# Interface edits in a nanobody designed against a DUF6522 family protein

The target, a DUF6522 family protein from Roseobacteraceae: MKLSLANGQVTVDGADLAPLLAMEPDGLRRKMRDGDVRILSETGEGDDAGRQRVTFWTKQWRVRLTCDAEGVVVKQSRARIGP

The starting nanobody, numbered sequentially: EVQLVESGGGLVQAGGSLRLSCAASGRTSSILTMGWFRQAPGKERTFVARIRGSDGSTYYADSVKGRFTISRDNAKNTVYLQMNSLKPEDTAIYYCAALEVDPKDIYKQYWGQGTQVTVSS

This is the structural model for those sequences.
Amino acid sequence: MKLSLANGQVTVDGADLAPLLAMEPDGLRRKMRDGDVRILSETGEGDDAGRQRVTFWTKQWRVRLTCDAEGVVVKQSRARIGP
Amino acid sequence: EVQLVESGGGLVQAGGSLRLSCAASGRTSSILTMGWFRQAPGKERTFVARIRGSDGSTYYADSVKGRFTISRDNAKNTVYLQMNSLKPEDTAIYYCAALEVDPKDIYKQYWGQGTQVTVSS
Repeated sequence: MKLSLANGQVTVDGADLAPLLAMEPDGLRRKMRDGDVRILSETGEGDDAGRQRVTFWTKQWRVRLTCDAEGVVVKQSRARIGP
Repeated sequence: EVQLVESGGGLVQAGGSLRLSCAASGRTSSILTMGWFRQAPGKERTFVARIRGSDGSTYYADSVKGRFTISRDNAKNTVYLQMNSLKPEDTAIYYCAALEVDPKDIYKQYWGQGTQVTVSS
């Protein structure tokens, strides 16, 4: 899986993101339209120096992707944060 | 192809107020939500507030509820952050963010360059 990460912008295909958030692409589209998905990109520090981390939140899940300089995902985690 | 320009930052005394603006330009018809994040010196960027384009629904971080109000002028593609009862802890660079979707369900989040807010005690 690869993200586009340029000038702080995050570009992601909904077909790739939806299964990570435990939903179908149409379900993701509805949550995106409703403002129920938050996205943050940030520069990695410590062991992840030189990488970027992208976090996606829904009410139920936090998904974090650590990407190299080309946007290739090298680490992935998902944590349940709600019902 | 969305560009975001923040304005309204500055120096203000604790207890004061400040209003930030974020004007979106370019291809703005596909923007789903707009909002604000902030980054204090030496800390990671954190969520502040967002407003949904379809119906104006708002959501706030707990640390700013009751003090900050996000609003939108749809005719101008501009969002505002009214910041009241400011504290030194609110000192940060404030970044506007916008989430866009294209017809192929590709989602893109844009950031502005940021505007500095400094709250002196």

The site comprised target strands around Val10–Asp13 and Arg38–Glu42 and a helix and loop spanning Leu28–Asp36. The binder's CDR3 paired with the first strand, CDR1 and CDR2 met the helix and loop, and the framework covered target Arg38 and Leu40. Nothing was assayed, and all structures and binding outcomes were computed.

## Trial 1: Gln109 to Ser

Binder Gln109 paired backbones with target Val10, packed against Ile39 and hydrogen-bonded to its backbone. Serine was predicted to weaken binding. The bond to Ile39 disappeared, and serine probably could not match glutamine's combination of reach and polarity.

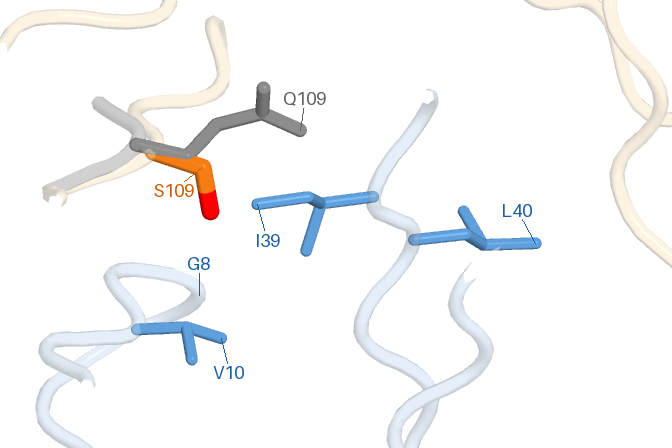
Gln109 to Ser beside target Val10 and Ile39, with the old side chain gray, the new one orange and target residues blue. Dashes in these pictures mark polar contacts in a single prediction; only those that persist from model to model count as bonds in the text.

## Trial 2: Tyr110 to Ile

Binder Tyr110 rested on target Gln9. With isoleucine, the computed result was parity with the best design so far. That contact persisted, suggesting the ring was dispensable. Binder Leu99 gained target Met32, while binder Gln109 lost its bond to Ile39.

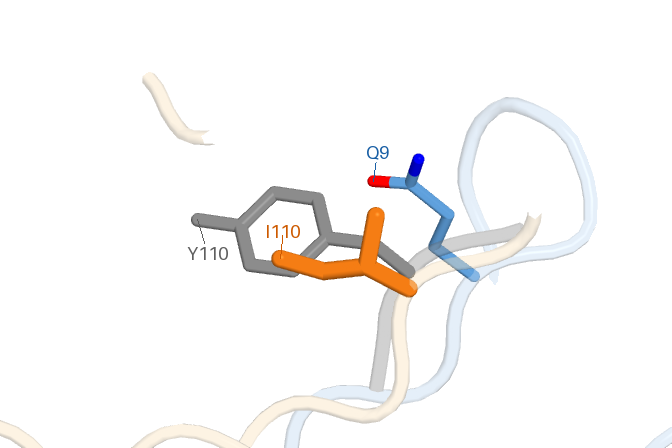
Tyr110 to Ile beside target Gln9.

## Trial 3: Tyr107 to Ser, Tyr110 to Phe

Binder Tyr107 paired backbones with target Val12 and lay against Gly14 and Met32, while binder Tyr110 touched Gln9. By prediction, this variant may well bind far less tightly. No reliable pose emerged. Lost hydrophobic packing at 107 was a plausible but unisolated cause.

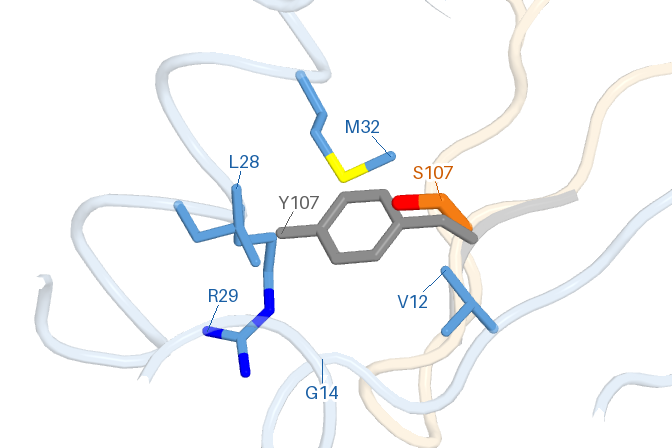
Tyr107 to Ser near target Val12, Gly14 and Met32.

## Trial 4: Arg50 to Leu, Ile106 to Tyr

Binder Arg50 hydrogen-bonded to the target's Gly35 backbone and formed a salt bridge with Asp36; binder Ile106 touched Asp13. The edits made predicted binding much weaker. The complex could not be modelled confidently, leaving lost polarity and added bulk both possible explanations.

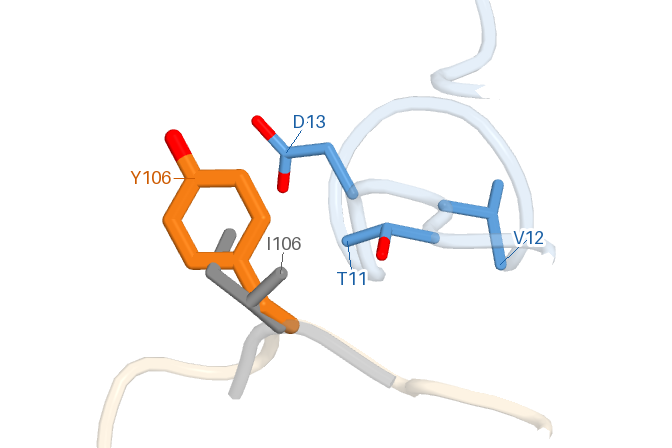
Ile106 to Tyr near target Thr11, Val12 and Asp13.

## Trial 5: Leu32 to Met, Tyr110 to Arg

Binder Leu32 lay against target Met32 and Arg33, and binder Tyr110 against Gln9. The computed outcome was roughly a tie. Methionine kept both contacts and arginine hydrogen-bonded to Gln9. Binder Leu99 and Tyr107 gained packing, perhaps offsetting binder Gln109's lost bond to Ile39.

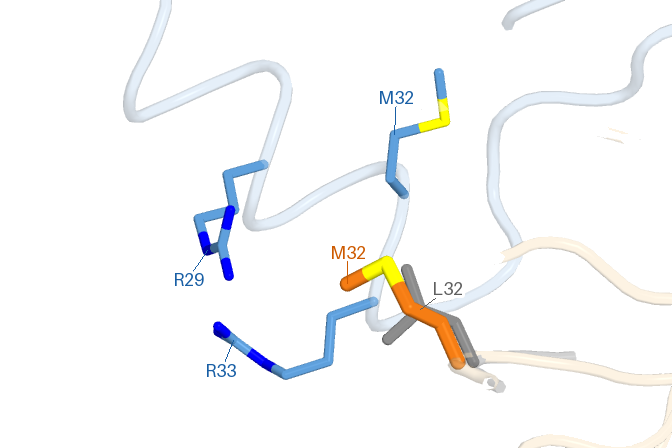
Leu32 to Met near target Arg29, Met32 and Arg33.

## Trial 6: Asp105 to Tyr

Binder Asp105 paired backbones with target Gly14 and formed a salt bridge with Arg29. Taken alone, tyrosine was expected to bind far less tightly. It kept the backbone bond and lay against Arg29, but packing apparently could not replace the charge pairing.

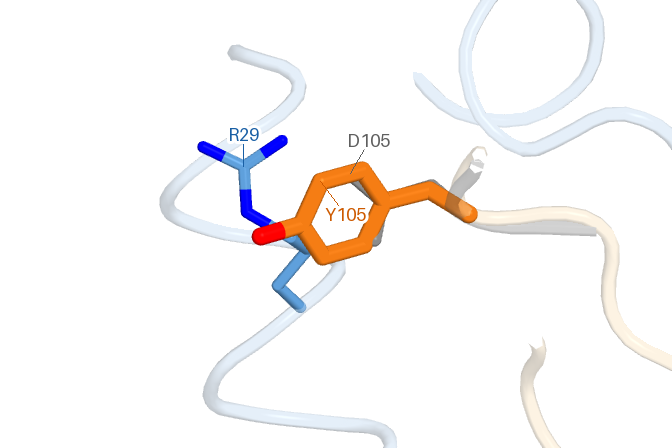
Asp105 to Tyr beside target Arg29.

## Trial 7: Leu32 to Met

Binder Leu32, against target Met32 and Arg33, was now changed alone. Methionine made predicted binding weaker. Its contacts were unchanged and did not explain the loss, although the result suggested that binder Arg110 had compensated in trial 5.

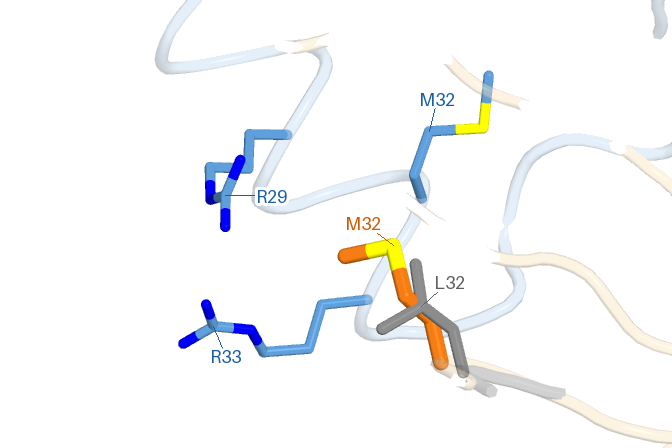
Leu32 to Met near target Arg29, Met32 and Arg33.

## Trial 8: Lys108 to Thr

Binder Lys108 only grazed target Gln9, Val10 and Thr11. Threonine gave a computed gain over the best design so far and was carried forward. It hydrogen-bonded to target Thr11, and its branched side chain probably suited the paired strand. Binder Leu99 gained target Met32, while binder Phe37 left Leu40.

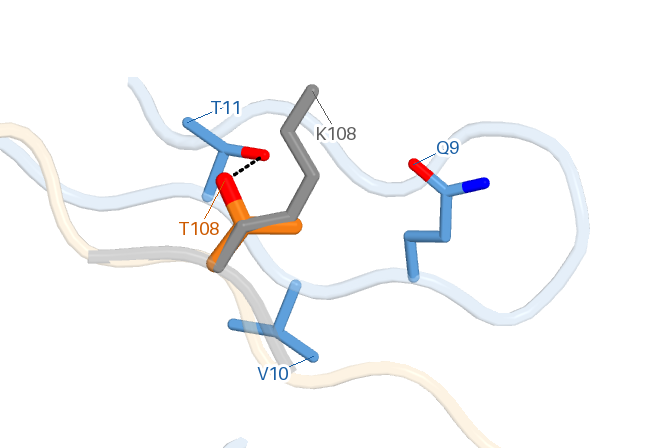
Lys108 to Thr beside target Gln9, Val10 and Thr11.

## Trial 9: Tyr59 to Asp, Tyr107 to Leu

Binder Tyr59 brushed target Arg38, and binder Tyr107 covered Gly14 and Met32. This variant was expected to bind much less tightly. Aspartate found no lasting partner, while leucine kept the Val12 pairing and touched target Met32 and Ile39. Binder Arg50 and Arg52 shifted, bringing Arg50 near the like charge of target Arg38. Either edit could have been responsible.

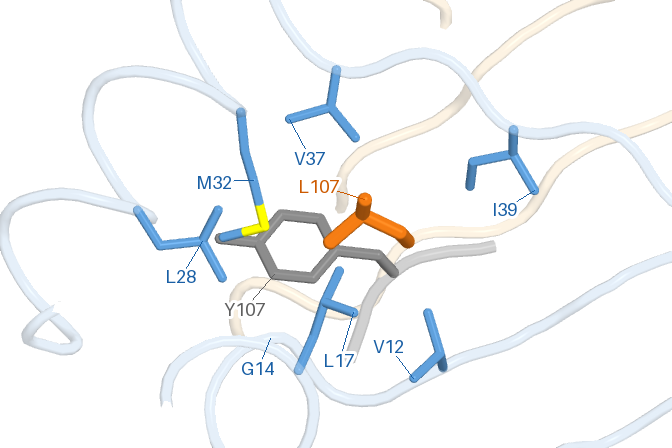
Tyr107 to Leu near target Val12, Met32 and Ile39.

## Trial 10: Arg50 to His, Tyr107 to Val

Binder Arg50 now bonded to the backbones of target Asp34 and Gly35, while binder Tyr107 covered Gly14 and Met32. The edits left predicted binding about the same. Histidine hydrogen-bonded to target Asp36, and valine packed against Val12, Leu17 and Met32. Binder Arg52 gained a salt bridge to Asp36 as Asp105 lost its own, so the changes may have balanced.

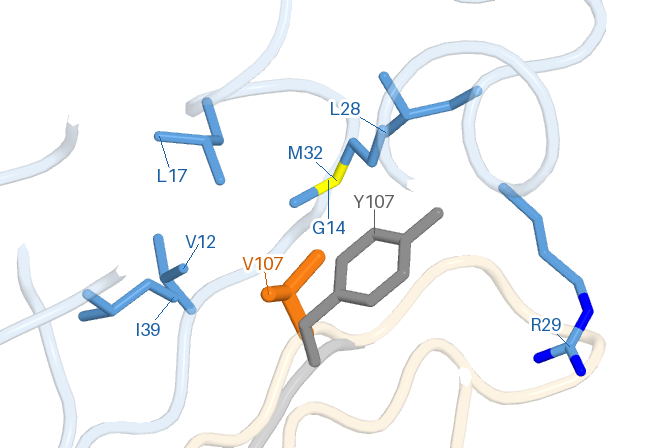
Tyr107 to Val near target Val12, Leu17 and Met32.

## Trial 11: Leu99 to Met, Tyr110 to Trp

Binder Leu99 touched target Met32, and binder Tyr110 touched Gln9. The computed result was a loss relative to the best design so far. Methionine additionally reached target Ile39 and tryptophan kept Gln9, but binder Arg50 lost its bond to Gly35. The larger pair may have disturbed the fit.

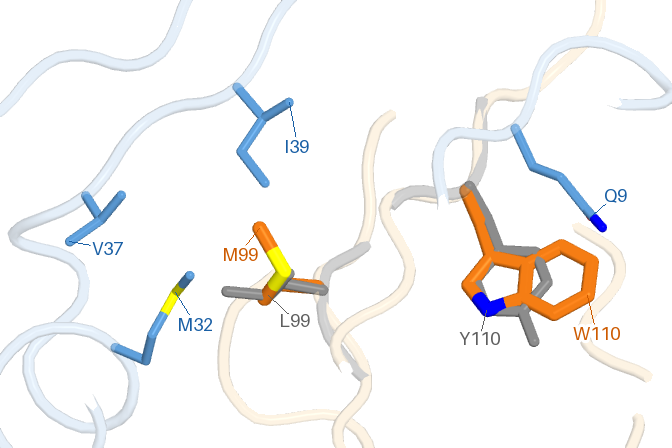
Leu99 to Met and Tyr110 to Trp near target Gln9, Met32 and Ile39.

## Trial 12: Thr33 to Asn, Gln109 to Met

Binder Thr33 skimmed target Met32, Arg33 and Gly35; binder Gln109 engaged Val10 and Ile39. By prediction, the variant may well bind far more weakly. Asparagine bonded to the target's Met32 backbone, while methionine lost the Ile39 hydrogen bond. The missing amide at 109 was a possible cause, though not isolated.

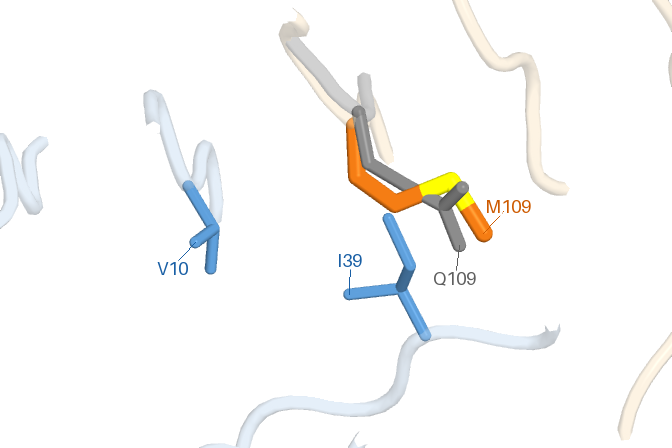
Gln109 to Met beside target Val10 and Ile39.

## Trial 13: Arg52 to Thr, Gln109 to Leu

Binder Arg52 held target Asp34 through a salt bridge and a hydrogen bond, and binder Gln109 engaged Val10 and Ile39. The edits sharply weakened predicted binding. Threonine scarcely reached Asp34, leucine could not hydrogen-bond to Ile39, and binder Glu44, Phe47 and Trp111 lost contacts, suggesting a wider loosening.

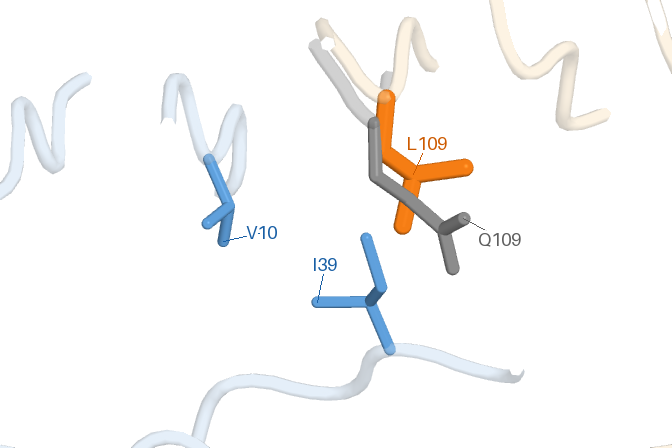
Gln109 to Leu beside target Val10 and Ile39.

## Trial 14: Leu99 to Phe, Asp105 to Thr

Binder Leu99 touched target Met32, and binder Asp105 engaged Gly14 and Arg29. The computed outcome was a large loss, with no dependable pose. Removing the charge could have sufficed, as in trial 6, but phenylalanine may also have contributed.

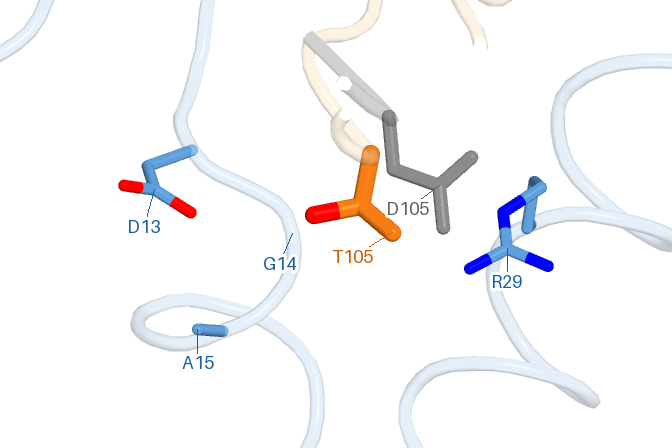
Asp105 to Thr near target Gly14 and Arg29.

## Trial 15: Thr33 to Ile, Asp102 to Ser

Binder Thr33 skimmed target Met32, Arg33 and Gly35, and binder Asp102 grazed Arg29. The variant was expected to bind more tightly, and both edits were kept. Isoleucine settled against target Gly35, whose exposed backbone may suit a nonpolar neighbor, while serine made no persistent contact. Their contributions were not separated.

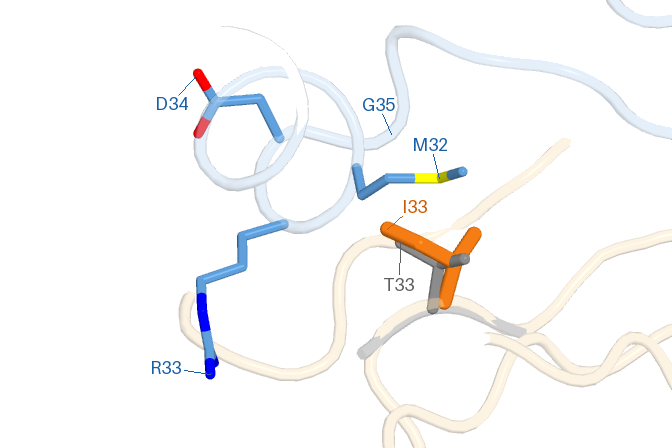
Thr33 to Ile near target Met32, Arg33 and Gly35.

## Trial 16: Val101 to Ala, Tyr110 to Gly

Binder Val101 brushed target Arg33, and binder Tyr110 rested on Gln9. The edits strengthened predicted binding and were carried forward. Neither small residue touched the target much, but binder Phe37 gained Arg38 and Leu40, and binder Tyr107 gained Leu28. Trimming may have improved the seating, although binder Gln109 lost its bond to Ile39.

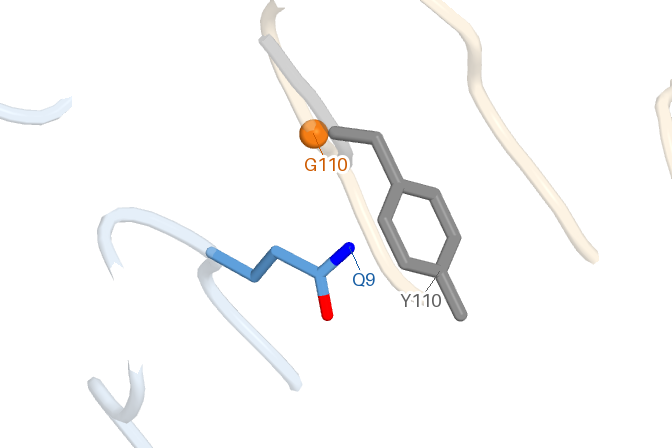
Tyr110 to Gly beside target Gln9.

## Trial 17: Gln109 to Leu

Binder Gln109 still paired with target Val10 and packed against Ile39. Leucine gave a large computed loss. It kept both contacts, but binder Arg50 left Gly35 and binder Trp111 left Val10. Glutamine's value therefore seemed to extend beyond one hydrogen bond, perhaps to positioning the interface.

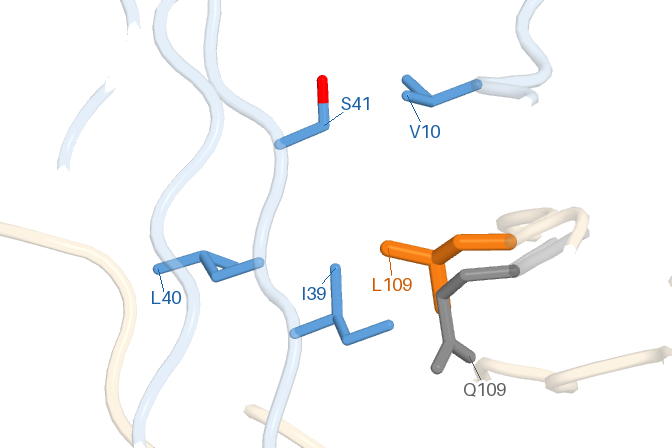
Gln109 to Leu near target Val10, Ile39 and Leu40.

## Trial 18: Asp105 to Ile

Binder Asp105 engaged target Gly14 and Arg29. Taken alone, isoleucine was expected to bind far less tightly, and no credible pose was found. This again suggested a preference for negative charge opposite Arg29.

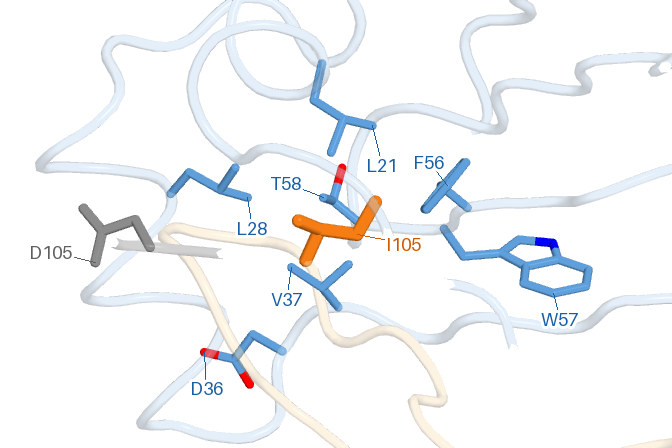
Asp105 to Ile, laid onto the earlier design's pose, with target Leu28, Asp36 and Val37 among the residues drawn.

## Trial 19: Arg52 to Lys

Binder Arg52 lay against target Asp34 and hydrogen-bonded to its backbone. Lysine left predicted binding essentially unchanged and was not kept. It traded the hydrogen bond for a salt bridge with Asp34, suggesting that either long, positive side chain could serve.

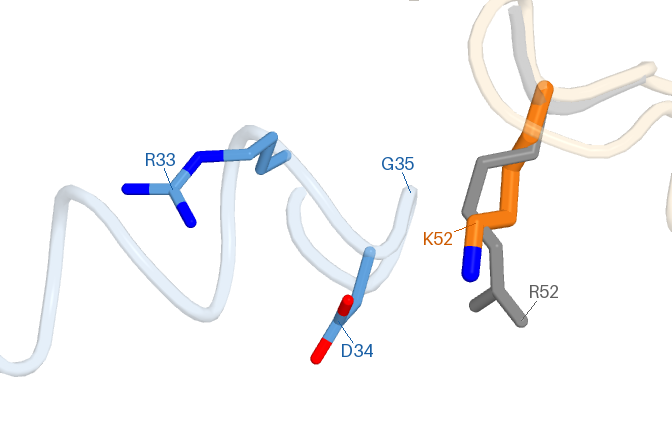
Arg52 to Lys near target Arg33, Asp34 and Gly35.

## The final design and what the predictions favored

The best design overall came from trial 16 and carried Thr33 to Ile, Val101 to Ala, Asp102 to Ser, Lys108 to Thr and Tyr110 to Gly. It was predicted to bind far better than the starting nanobody, through a confidently modelled interface.

Its sequence: EVQLVESGGGLVQAGGSLRLSCAASGRTSSILIMGWFRQAPGKERTFVARIRGSDGSTYYADSVKGRFTISRDNAKNTVYLQMNSLKPEDTAIYYCAALEASPKDIYTQGWGQGTQVTVSS

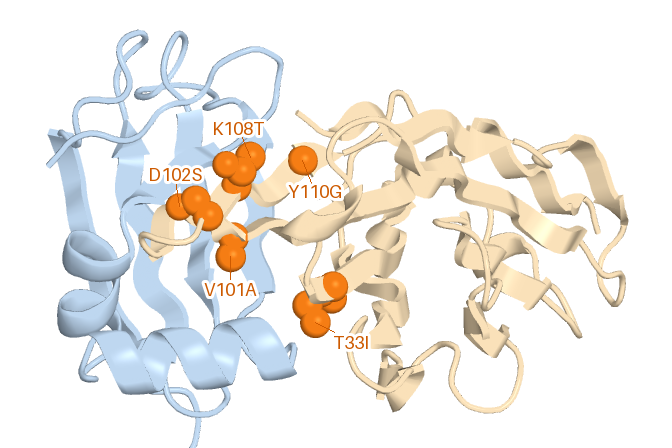
The final complex, with the target pale blue, the binder pale orange and side chains differing from the start as orange spheres.

The predictions favored a CDR3 paired with target Val10, Val12 and Gly14, carrying aspartate at 105 opposite Arg29, threonine at 108 beside Thr11 and glutamine at 109 against Ile39. Binder position 107 appeared to need hydrophobic packing against target Met32, supplied by tyrosine or, alongside His50, valine. Elsewhere they favored binder Leu32 over methionine, a hydrogen-bond donor at 50 and a positive side chain at 52 facing target Asp34–Asp36, with the framework covering Arg38 and Leu40. Binder Ile33 and small residues at 101, 102 and 110 were supported only in pairs. The clearest changes to avoid were an uncharged residue at binder position 105 and replacement of Gln109, especially by a nonpolar side chain.